Client: The target is an SRPBCC family protein: MERFIQSKIKLDQTVEQTWKLISTPGMLEQVHPFCKENKVVFWGEQHEKKDLLIYLNGLEYYREFTSWNAFKGYELKIGKEKGKKSRVVWEISARQEKSELKITVFPYESDKISKLIYFWAFQFYIRPLLKRYLNNVLKGIKWHLDKNEKVPRNQFGTHPWFS

The starting nanobody is: QVQLVESGGGLVQAGGSLRLSCAASGRTSSLQTMGWFRQAPGKEREFVAAILLSDGTTYYADSVKGRFTISRDNAKNTVYLQMNSLKPEDTAVYYCAADKASFLDLFDEDSYDYWGQGTQVTVSS

Co-folded model of the target and the binder:
Amino acid sequence: MERFIQSKIKLDQTVEQTWKLISTPGMLEQVHPFCKENKVVFWGEQHEKKDLLIYLNGLEYYREFTSWNAFKGYELKIGKEKGKKSRVVWEISARQEKSELKITVFPYESDKISKLIYFWAFQFYIRPLLKRYLNNVLKGIKWHLDKNEKVPRNQFGTHPWFS
Amino acid sequence: QVQLVESGGGLVQAGGSLRLSCAASGRTSSLQTMGWFRQAPGKEREFVAAILLSDGTTYYADSVKGRFTISRDNAKNTVYLQMNSLKPEDTAVYYCAADKASFLDLFDEDSYDYWGQGTQVTVSS
Repeated sequence: MERFIQSKIKLDQTVEQTWKLISTPGMLEQVHPFCKENKVVFWGEQHEKKDLLIYLNGLEYYREFTSWNAFKGYELKIGKEKGKKSRVVWEISARQEKSELKITVFPYESDKISKLIYFWAFQFYIRPLLKRYLNNVLKGIKWHLDKNEKVPRNQFGTHPWFS
Repeated sequence: QVQLVESGGGLVQAGGSLRLSCAASGRTSSLQTMGWFRQAPGKEREFVAAILLSDGTTYYADSVKGRFTISRDNAKNTVYLQMNSLKPEDTAVYYCAADKASFLDLFDEDSYDYWGQGTQVTVSS
């Protein structure tokens, strides 16, 4: 079974408005509280898309899209250029005339460390920190949609992996 | 760039102790993770220990847990590996590695951009 961390947020905007935001190239600079820069590498049709997320502390993760479903969401792999990648799924659901956005991360699990060590690291370190990360990203999306303003850096607190 | 220099290796009797040091120089402010890997003859390089420089969180391979301790100095430019209760199985070249990385990259040797040249540790029976 693949381990994952998941978080969701209710949005006051429609599915169409939410999709327009999350499908816009470069949007992480507007919504992501830990983003320093979001540079497009290429932005083709469907899932033929790749961008660079530079975090506040200078960490550089590439996002390579693997599925693209207009108004429903997308799937991507994220990580350092040469490193192993984690799988991420973004999903939009309708709530009457409003929407809900869910982000699920399936972190890369090394096969070079025992499953017992990884289980404890996952339960007590990875899960809480990735949950906090996902909550902050979702709060940034809501903040931007509600206010039509760029999310300030670290608006919802700092993060030891990304700030 | 960043340069890593290991020191402290050598020959020691089983049950003995050694302390490895890894000094980082250059643009070290970008580093987030430092760790130790080791490679015995004829084996793949394996993870030993790592430390997140932001909060000091440490992790160890099962084979060394309870015997080895990774730590850092106040300046965050040097990490140490205190190796106690050494066994012949610990004989290897020990490599320091460093990266601009989150915890998710910690165990993945391919995610580390900076490596030392290694220091030999030999544990005699």

Consultant: Every structure and outcome here comes from computation, not from measurement.

Client: Judge p.Ser111Gly, numbering sequentially along each chain: does predicted binding drop?

Consultant: No, it climbs, and this becomes the working design. In CDR3, serine and glycine both hydrogen-bond through the backbone to target Lys80. Binder Asp108 trades packing on target Lys84 for contacts with Tyr108 and Ser110, and binder Glu44 gains a salt bridge to target Lys112. Glycine may let the loop settle more comfortably.

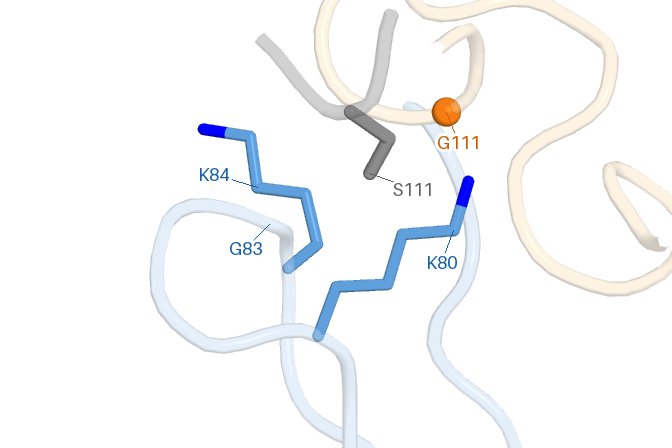
The p.Ser111Gly edit, old residue gray and new orange, with target Lys80, Gly83 and Lys84 in blue. Here and below, any dashes link polar atoms that lie close in one sampled model; the discussion ignores those that don't recur across predictions.

Client: What is the net effect of p.Gly111Val?

Consultant: A large predicted loss, so glycine stays. Where there was a backbone bond to target Lys80, there is now no reliable complex to inspect. A branched side chain may not fit this turn of the loop.

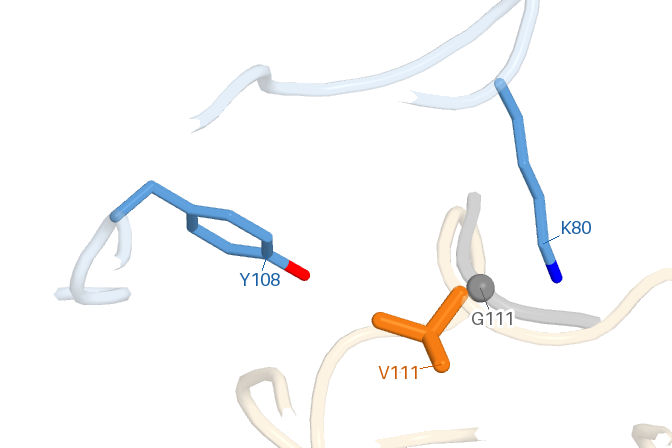
The p.Gly111Val edit with target Lys80 and Tyr108.

Client: Is p.Asp99Leu with p.Phe103Val bad news?

Consultant: Yes, predicted binding falls, and neither is kept. In CDR3, Asp99 forms a salt bridge with target Lys80, which leucine only grazes. Binder Phe103 lies against target Leu59, Tyr125, Trp161 and Phe162, whereas valine reaches Ile126 and Trp161. Losing either the charge or the aromatic ring could be responsible.

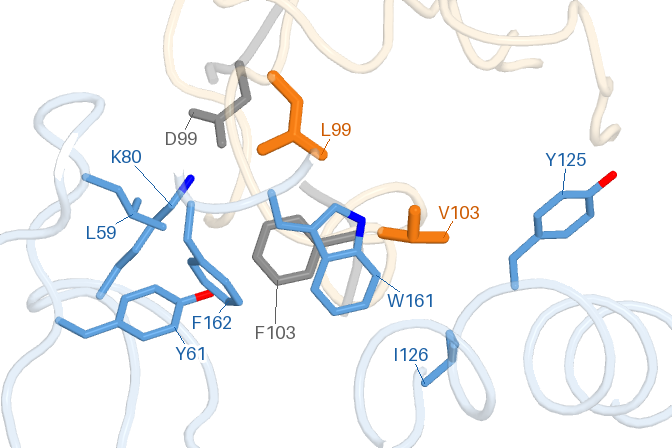
The p.Asp99Leu and p.Phe103Val edits with target residues including Lys80, Tyr125 and Trp161.

Client: Would p.Ala101Gly with p.Asp113Glu bind better or worse?

Consultant: Better, by prediction, and both CDR3 edits join the working design. Alanine's packing on target Leu59 fades to a light touch, and Glu113 loses the salt bridge that aspartate makes with target Lys80. These losses do not explain the gain, and neither edit can be credited alone.

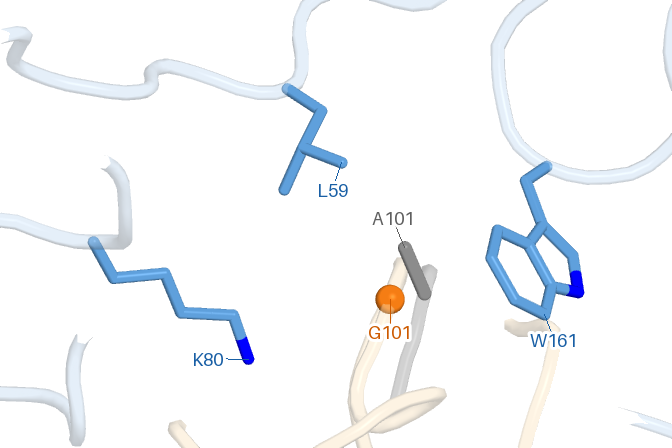
The p.Ala101Gly edit with target Leu59, Lys80 and Trp161.

Client: Judge p.Phe103Leu with p.Asp108Asn: does predicted binding drop?

Consultant: Yes, sharply, and the candidate is set aside. In the working design, Phe103 rests on target Trp161, and Asp108 hydrogen-bonds to target Tyr108 and Ser110. Asparagine might ease repulsion from nearby target Asp111, but the candidate cannot be placed with confidence, so the cause remains open.

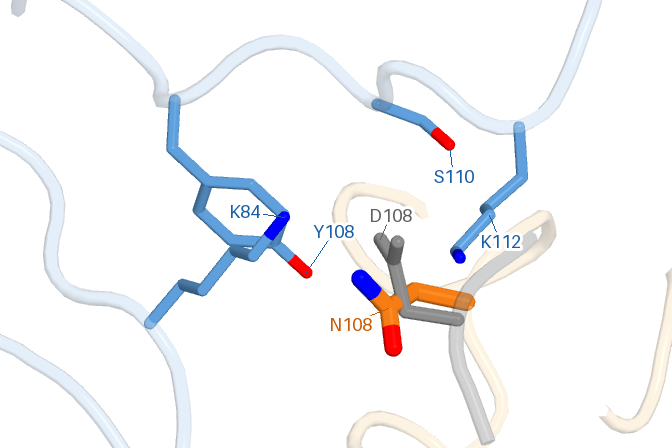
The p.Asp108Asn edit with target Lys84, Tyr108, Ser110 and Lys112.

Client: What does p.Ser102Asp do on balance?

Consultant: It brings a large predicted loss, so serine stays. This CDR3 serine only brushes target Lys80, yet aspartate leaves no dependable binding arrangement. Despite the nearby lysine, a charge may be costly so close to the target's aromatic patch.

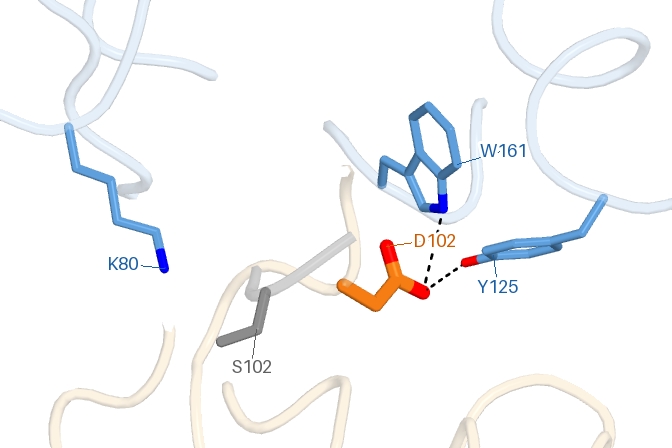
The p.Ser102Asp edit with target Lys80, Tyr125 and Trp161.

Client: Is p.Gly101Asn bad news for binding?

Consultant: Yes, the prediction is worse, and glycine remains. Glycine skims target Leu59, Tyr61 and Lys80, while asparagine packs against Leu59 and Trp161 and adds hydrogen bonds with Lys80 and Trp161. The added contacts do not account for the loss; burying an amide or straining the loop may outweigh them.

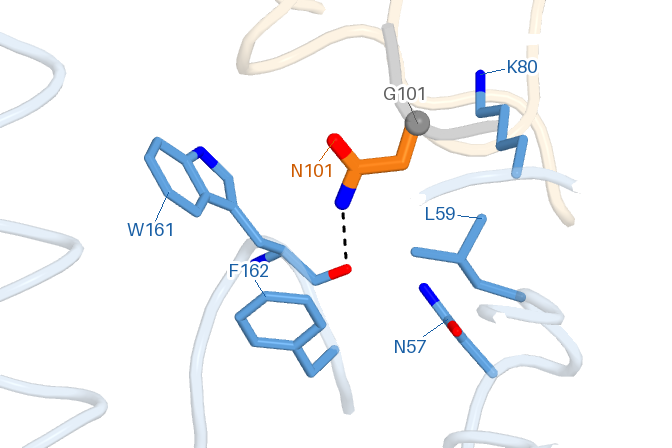
The p.Gly101Asn edit with target residues including Leu59, Lys80 and Trp161.

Client: Would p.Thr57Arg with p.Lys100Leu do better or worse than the working design?

Consultant: Better in predicted binding, and both are carried forward. In CDR2, Thr57 has no lasting contact, whereas arginine lies against target Tyr125. In CDR3, Lys100 hardly reaches target Gly58, whereas leucine covers Gly58 and Leu59, a plausible nonpolar match. The binder also shifts, bringing its Gln32 onto target Trp161 and its Phe47 onto target Lys112. Either edit could drive the gain.

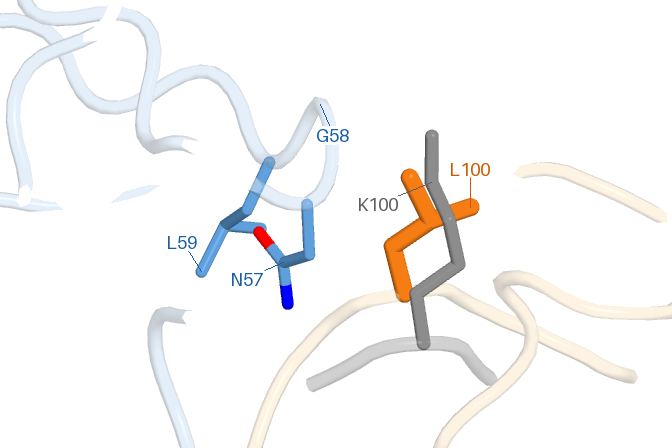
The p.Lys100Leu edit with target Asn57, Gly58 and Leu59.

Client: Judge p.Leu106Ala: does predicted binding fall?

Consultant: No, it climbs greatly, and alanine enters the working design. Neither residue at this CDR3 position keeps contact with the target. However, binder Tyr59 now meets target Ile113, and binder Asp108 packs against and hydrogen-bonds to target Tyr108. The effect seems indirect, perhaps through how the loop sits.

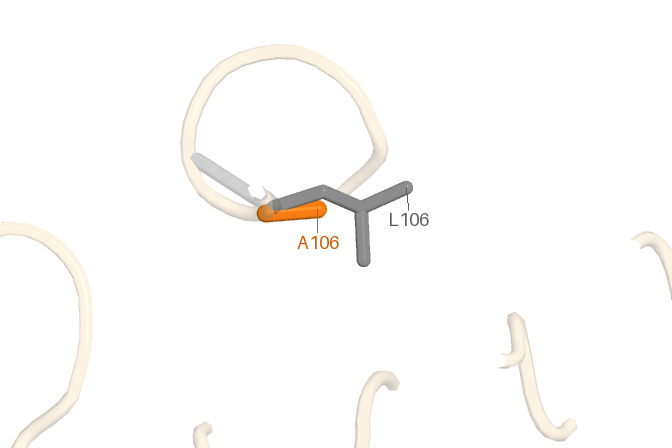
The p.Leu106Ala edit, with no target residue near enough to draw.

Client: What is the net effect of p.Gln32Asp?

Consultant: A large loss in modelled binding, so glutamine stays. From CDR1, it rests on target Trp161 and hydrogen-bonds to its backbone. Aspartate scarcely reaches target Pro160 and Trp161, and binder Asp105 loses its bond to target Tyr61. Glutamine's length and ability to donate a hydrogen bond probably matter.

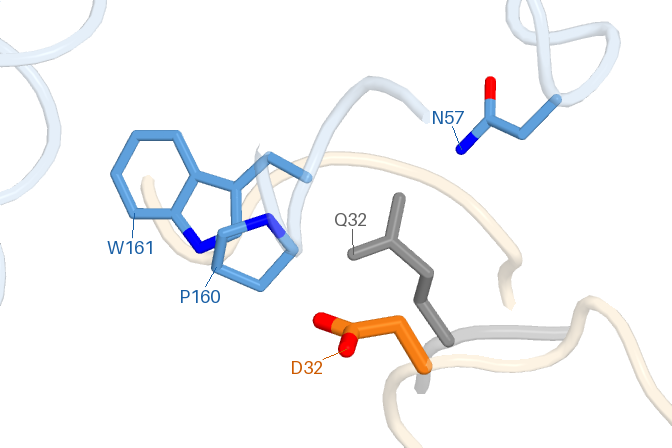
The p.Gln32Asp edit with target Asn57, Pro160 and Trp161.

Client: Is p.Gly101Thr with p.Gly111Leu bad news?

Consultant: Yes, expected binding is far worse, and both glycines stay. Binder Gly101 grazes target Leu59 and Gly111 bonds to target Lys80, but the candidate has no trustworthy placement. This fits the earlier losses on enlarging either glycine, without separating their shares.

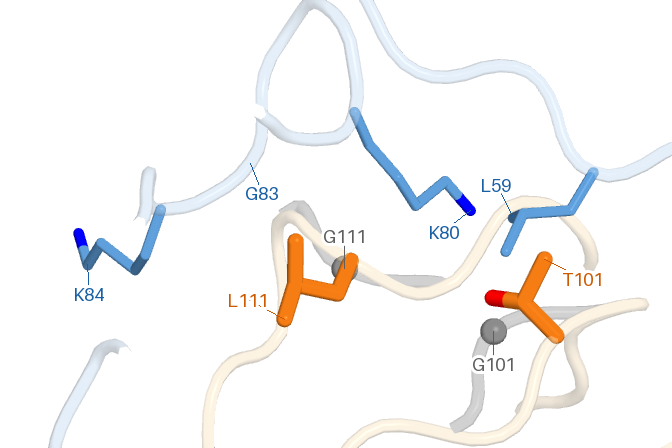
The p.Gly101Thr and p.Gly111Leu edits laid onto the earlier pose, with target Leu59, Lys80, Gly83 and Lys84.

Client: Would p.Asp55Met with p.Phe107Trp bind better or worse?

Consultant: Far worse, as modelled, so neither is adopted. In CDR2, methionine packs against target Tyr125, which aspartate only brushes. In CDR3, tryptophan keeps phenylalanine's contacts with target Ser110, Lys112 and Ile113, adding Tyr118 and a hydrogen bond to Ser110. But the binder shifts, losing its Gln32 bond to target Trp161 and its Phe47 contact with target Lys112. The extra bulk may unseat it.

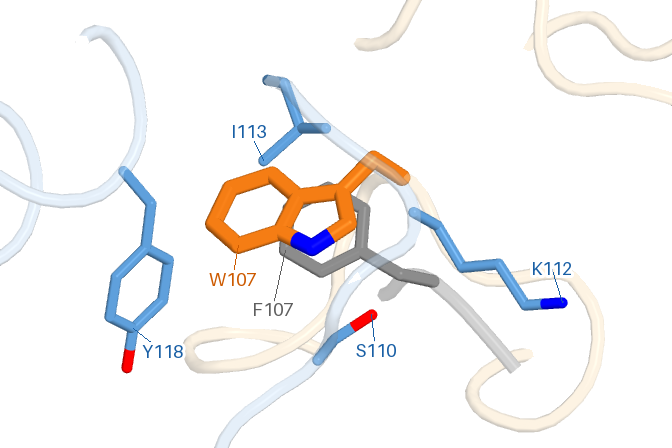
The p.Phe107Trp edit with target Ser110, Lys112, Ile113 and Tyr118.

Client: Judge p.Ser30Asn: does predicted binding drop?

Consultant: No, it holds about steady, and the working design keeps serine. In CDR1, asparagine turns a glancing contact with target Asn57 into a hydrogen bond to its backbone. That bond may merely replace one with water.

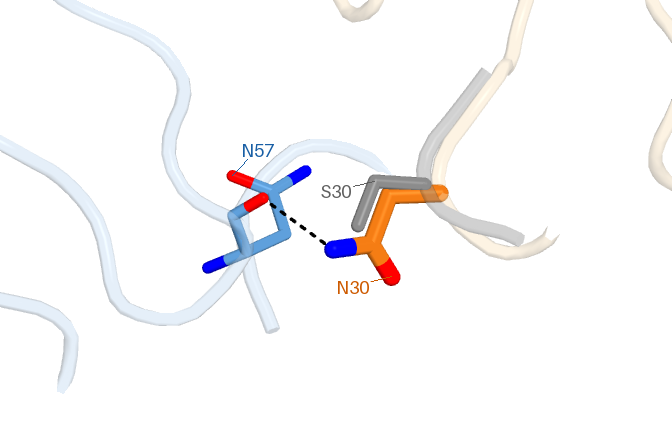
The p.Ser30Asn edit with target Asn57.

Client: What is the net effect of p.Phe107Glu with p.Tyr112Leu?

Consultant: A large predicted loss, and both CDR3 edits are dropped. Binder Phe107 nestles against target Ser110, Lys112 and Ile113, while binder Tyr112 just reaches target Lys80. The candidate yields no convincing complex. Glutamate may be a poor substitute for nonpolar packing, though the tyrosine could also support the loop.

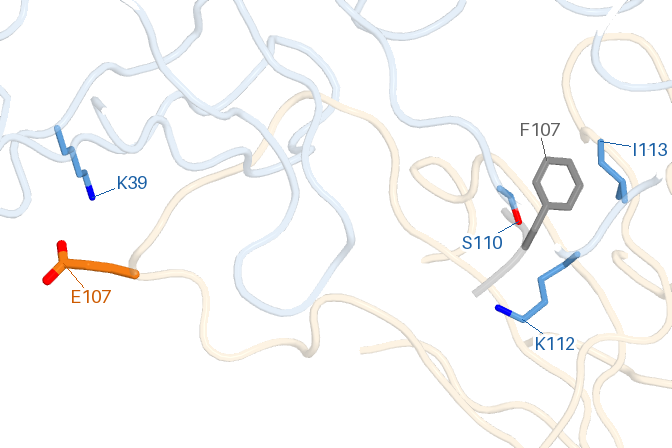
The p.Phe107Glu edit laid onto the earlier pose, with target Lys39, Ser110, Lys112 and Ile113.

Client: Is p.Ser102Met with p.Asp105Met bad news?

Consultant: Yes, predicted binding falls steeply, and neither is kept. In CDR3, Ser102 touches target Trp161, and methionine extends to Tyr61 and Phe162 as well. Binder Asp105 hydrogen-bonds to target Tyr61 and lies against Lys80; its replacement moves to Lys84 and Tyr108. Binder Leu100 also loses its packing. The new nonpolar contacts apparently cannot repay those losses.

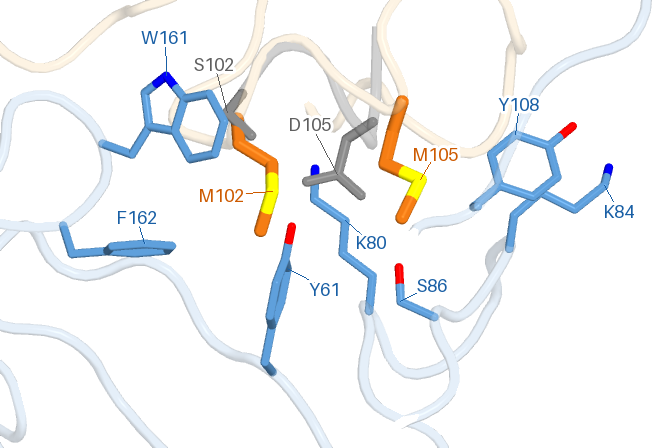
The p.Ser102Met and p.Asp105Met edits with target residues including Tyr61, Lys80, Tyr108 and Trp161.

Client: Which design comes out best overall?

Consultant: The one carrying p.Thr57Arg, p.Lys100Leu, p.Ala101Gly, p.Leu106Ala, p.Ser111Gly and p.Asp113Glu. It has a confidently modelled interface and is predicted to bind far better than the start: QVQLVESGGGLVQAGGSLRLSCAASGRTSSLQTMGWFRQAPGKEREFVAAILLSDGRTYYADSVKGRFTISRDNAKNTVYLQMNSLKPEDTAVYYCAADLGSFLDAFDEDGYEYWGQGTQVTVSS

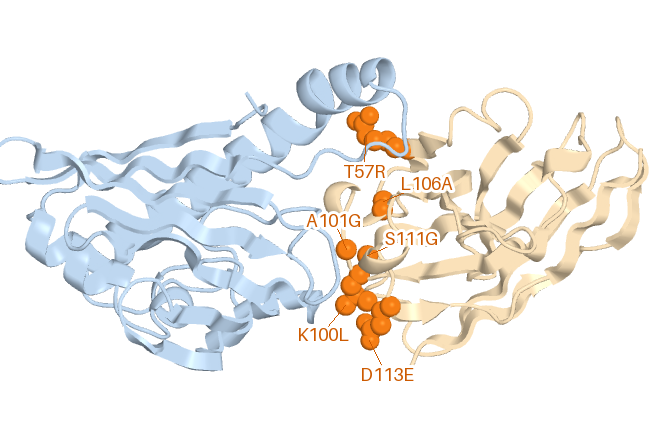
The final complex, target pale blue and binder pale orange, with changed side chains as orange spheres.

Client: What does this target want from a binder?

Consultant: The predictions favor a CDR3 that combines nonpolar packing with well-placed acids. Binder Phe103 sits among target Tyr118, Ala121, Tyr125, Ile126 and Trp161, while binder Leu100, Leu104 and Phe107 cover target Leu59, Trp161 and Ile113, respectively. Binder Asp99 pairs with target Lys80, Asp105 with target Tyr61, and Asp108 with target Tyr108 and Lys112. Those preferences rest on contacts and paired edits, so individual contributions are uncertain. From CDR2, Leu52 and Arg57 add packing on target Tyr125.

Single edits give firmer guidance: the predictions favor glutamine at binder position 32, glycine at 101 and 111, serine at 102 and a small alanine at 106. They disfavor aspartate at 32 or 102, bulk in place of those glycines, and combinations that replace the phenylalanines or remove those CDR3 acids. Extra contacts alone do not promise better predicted binding.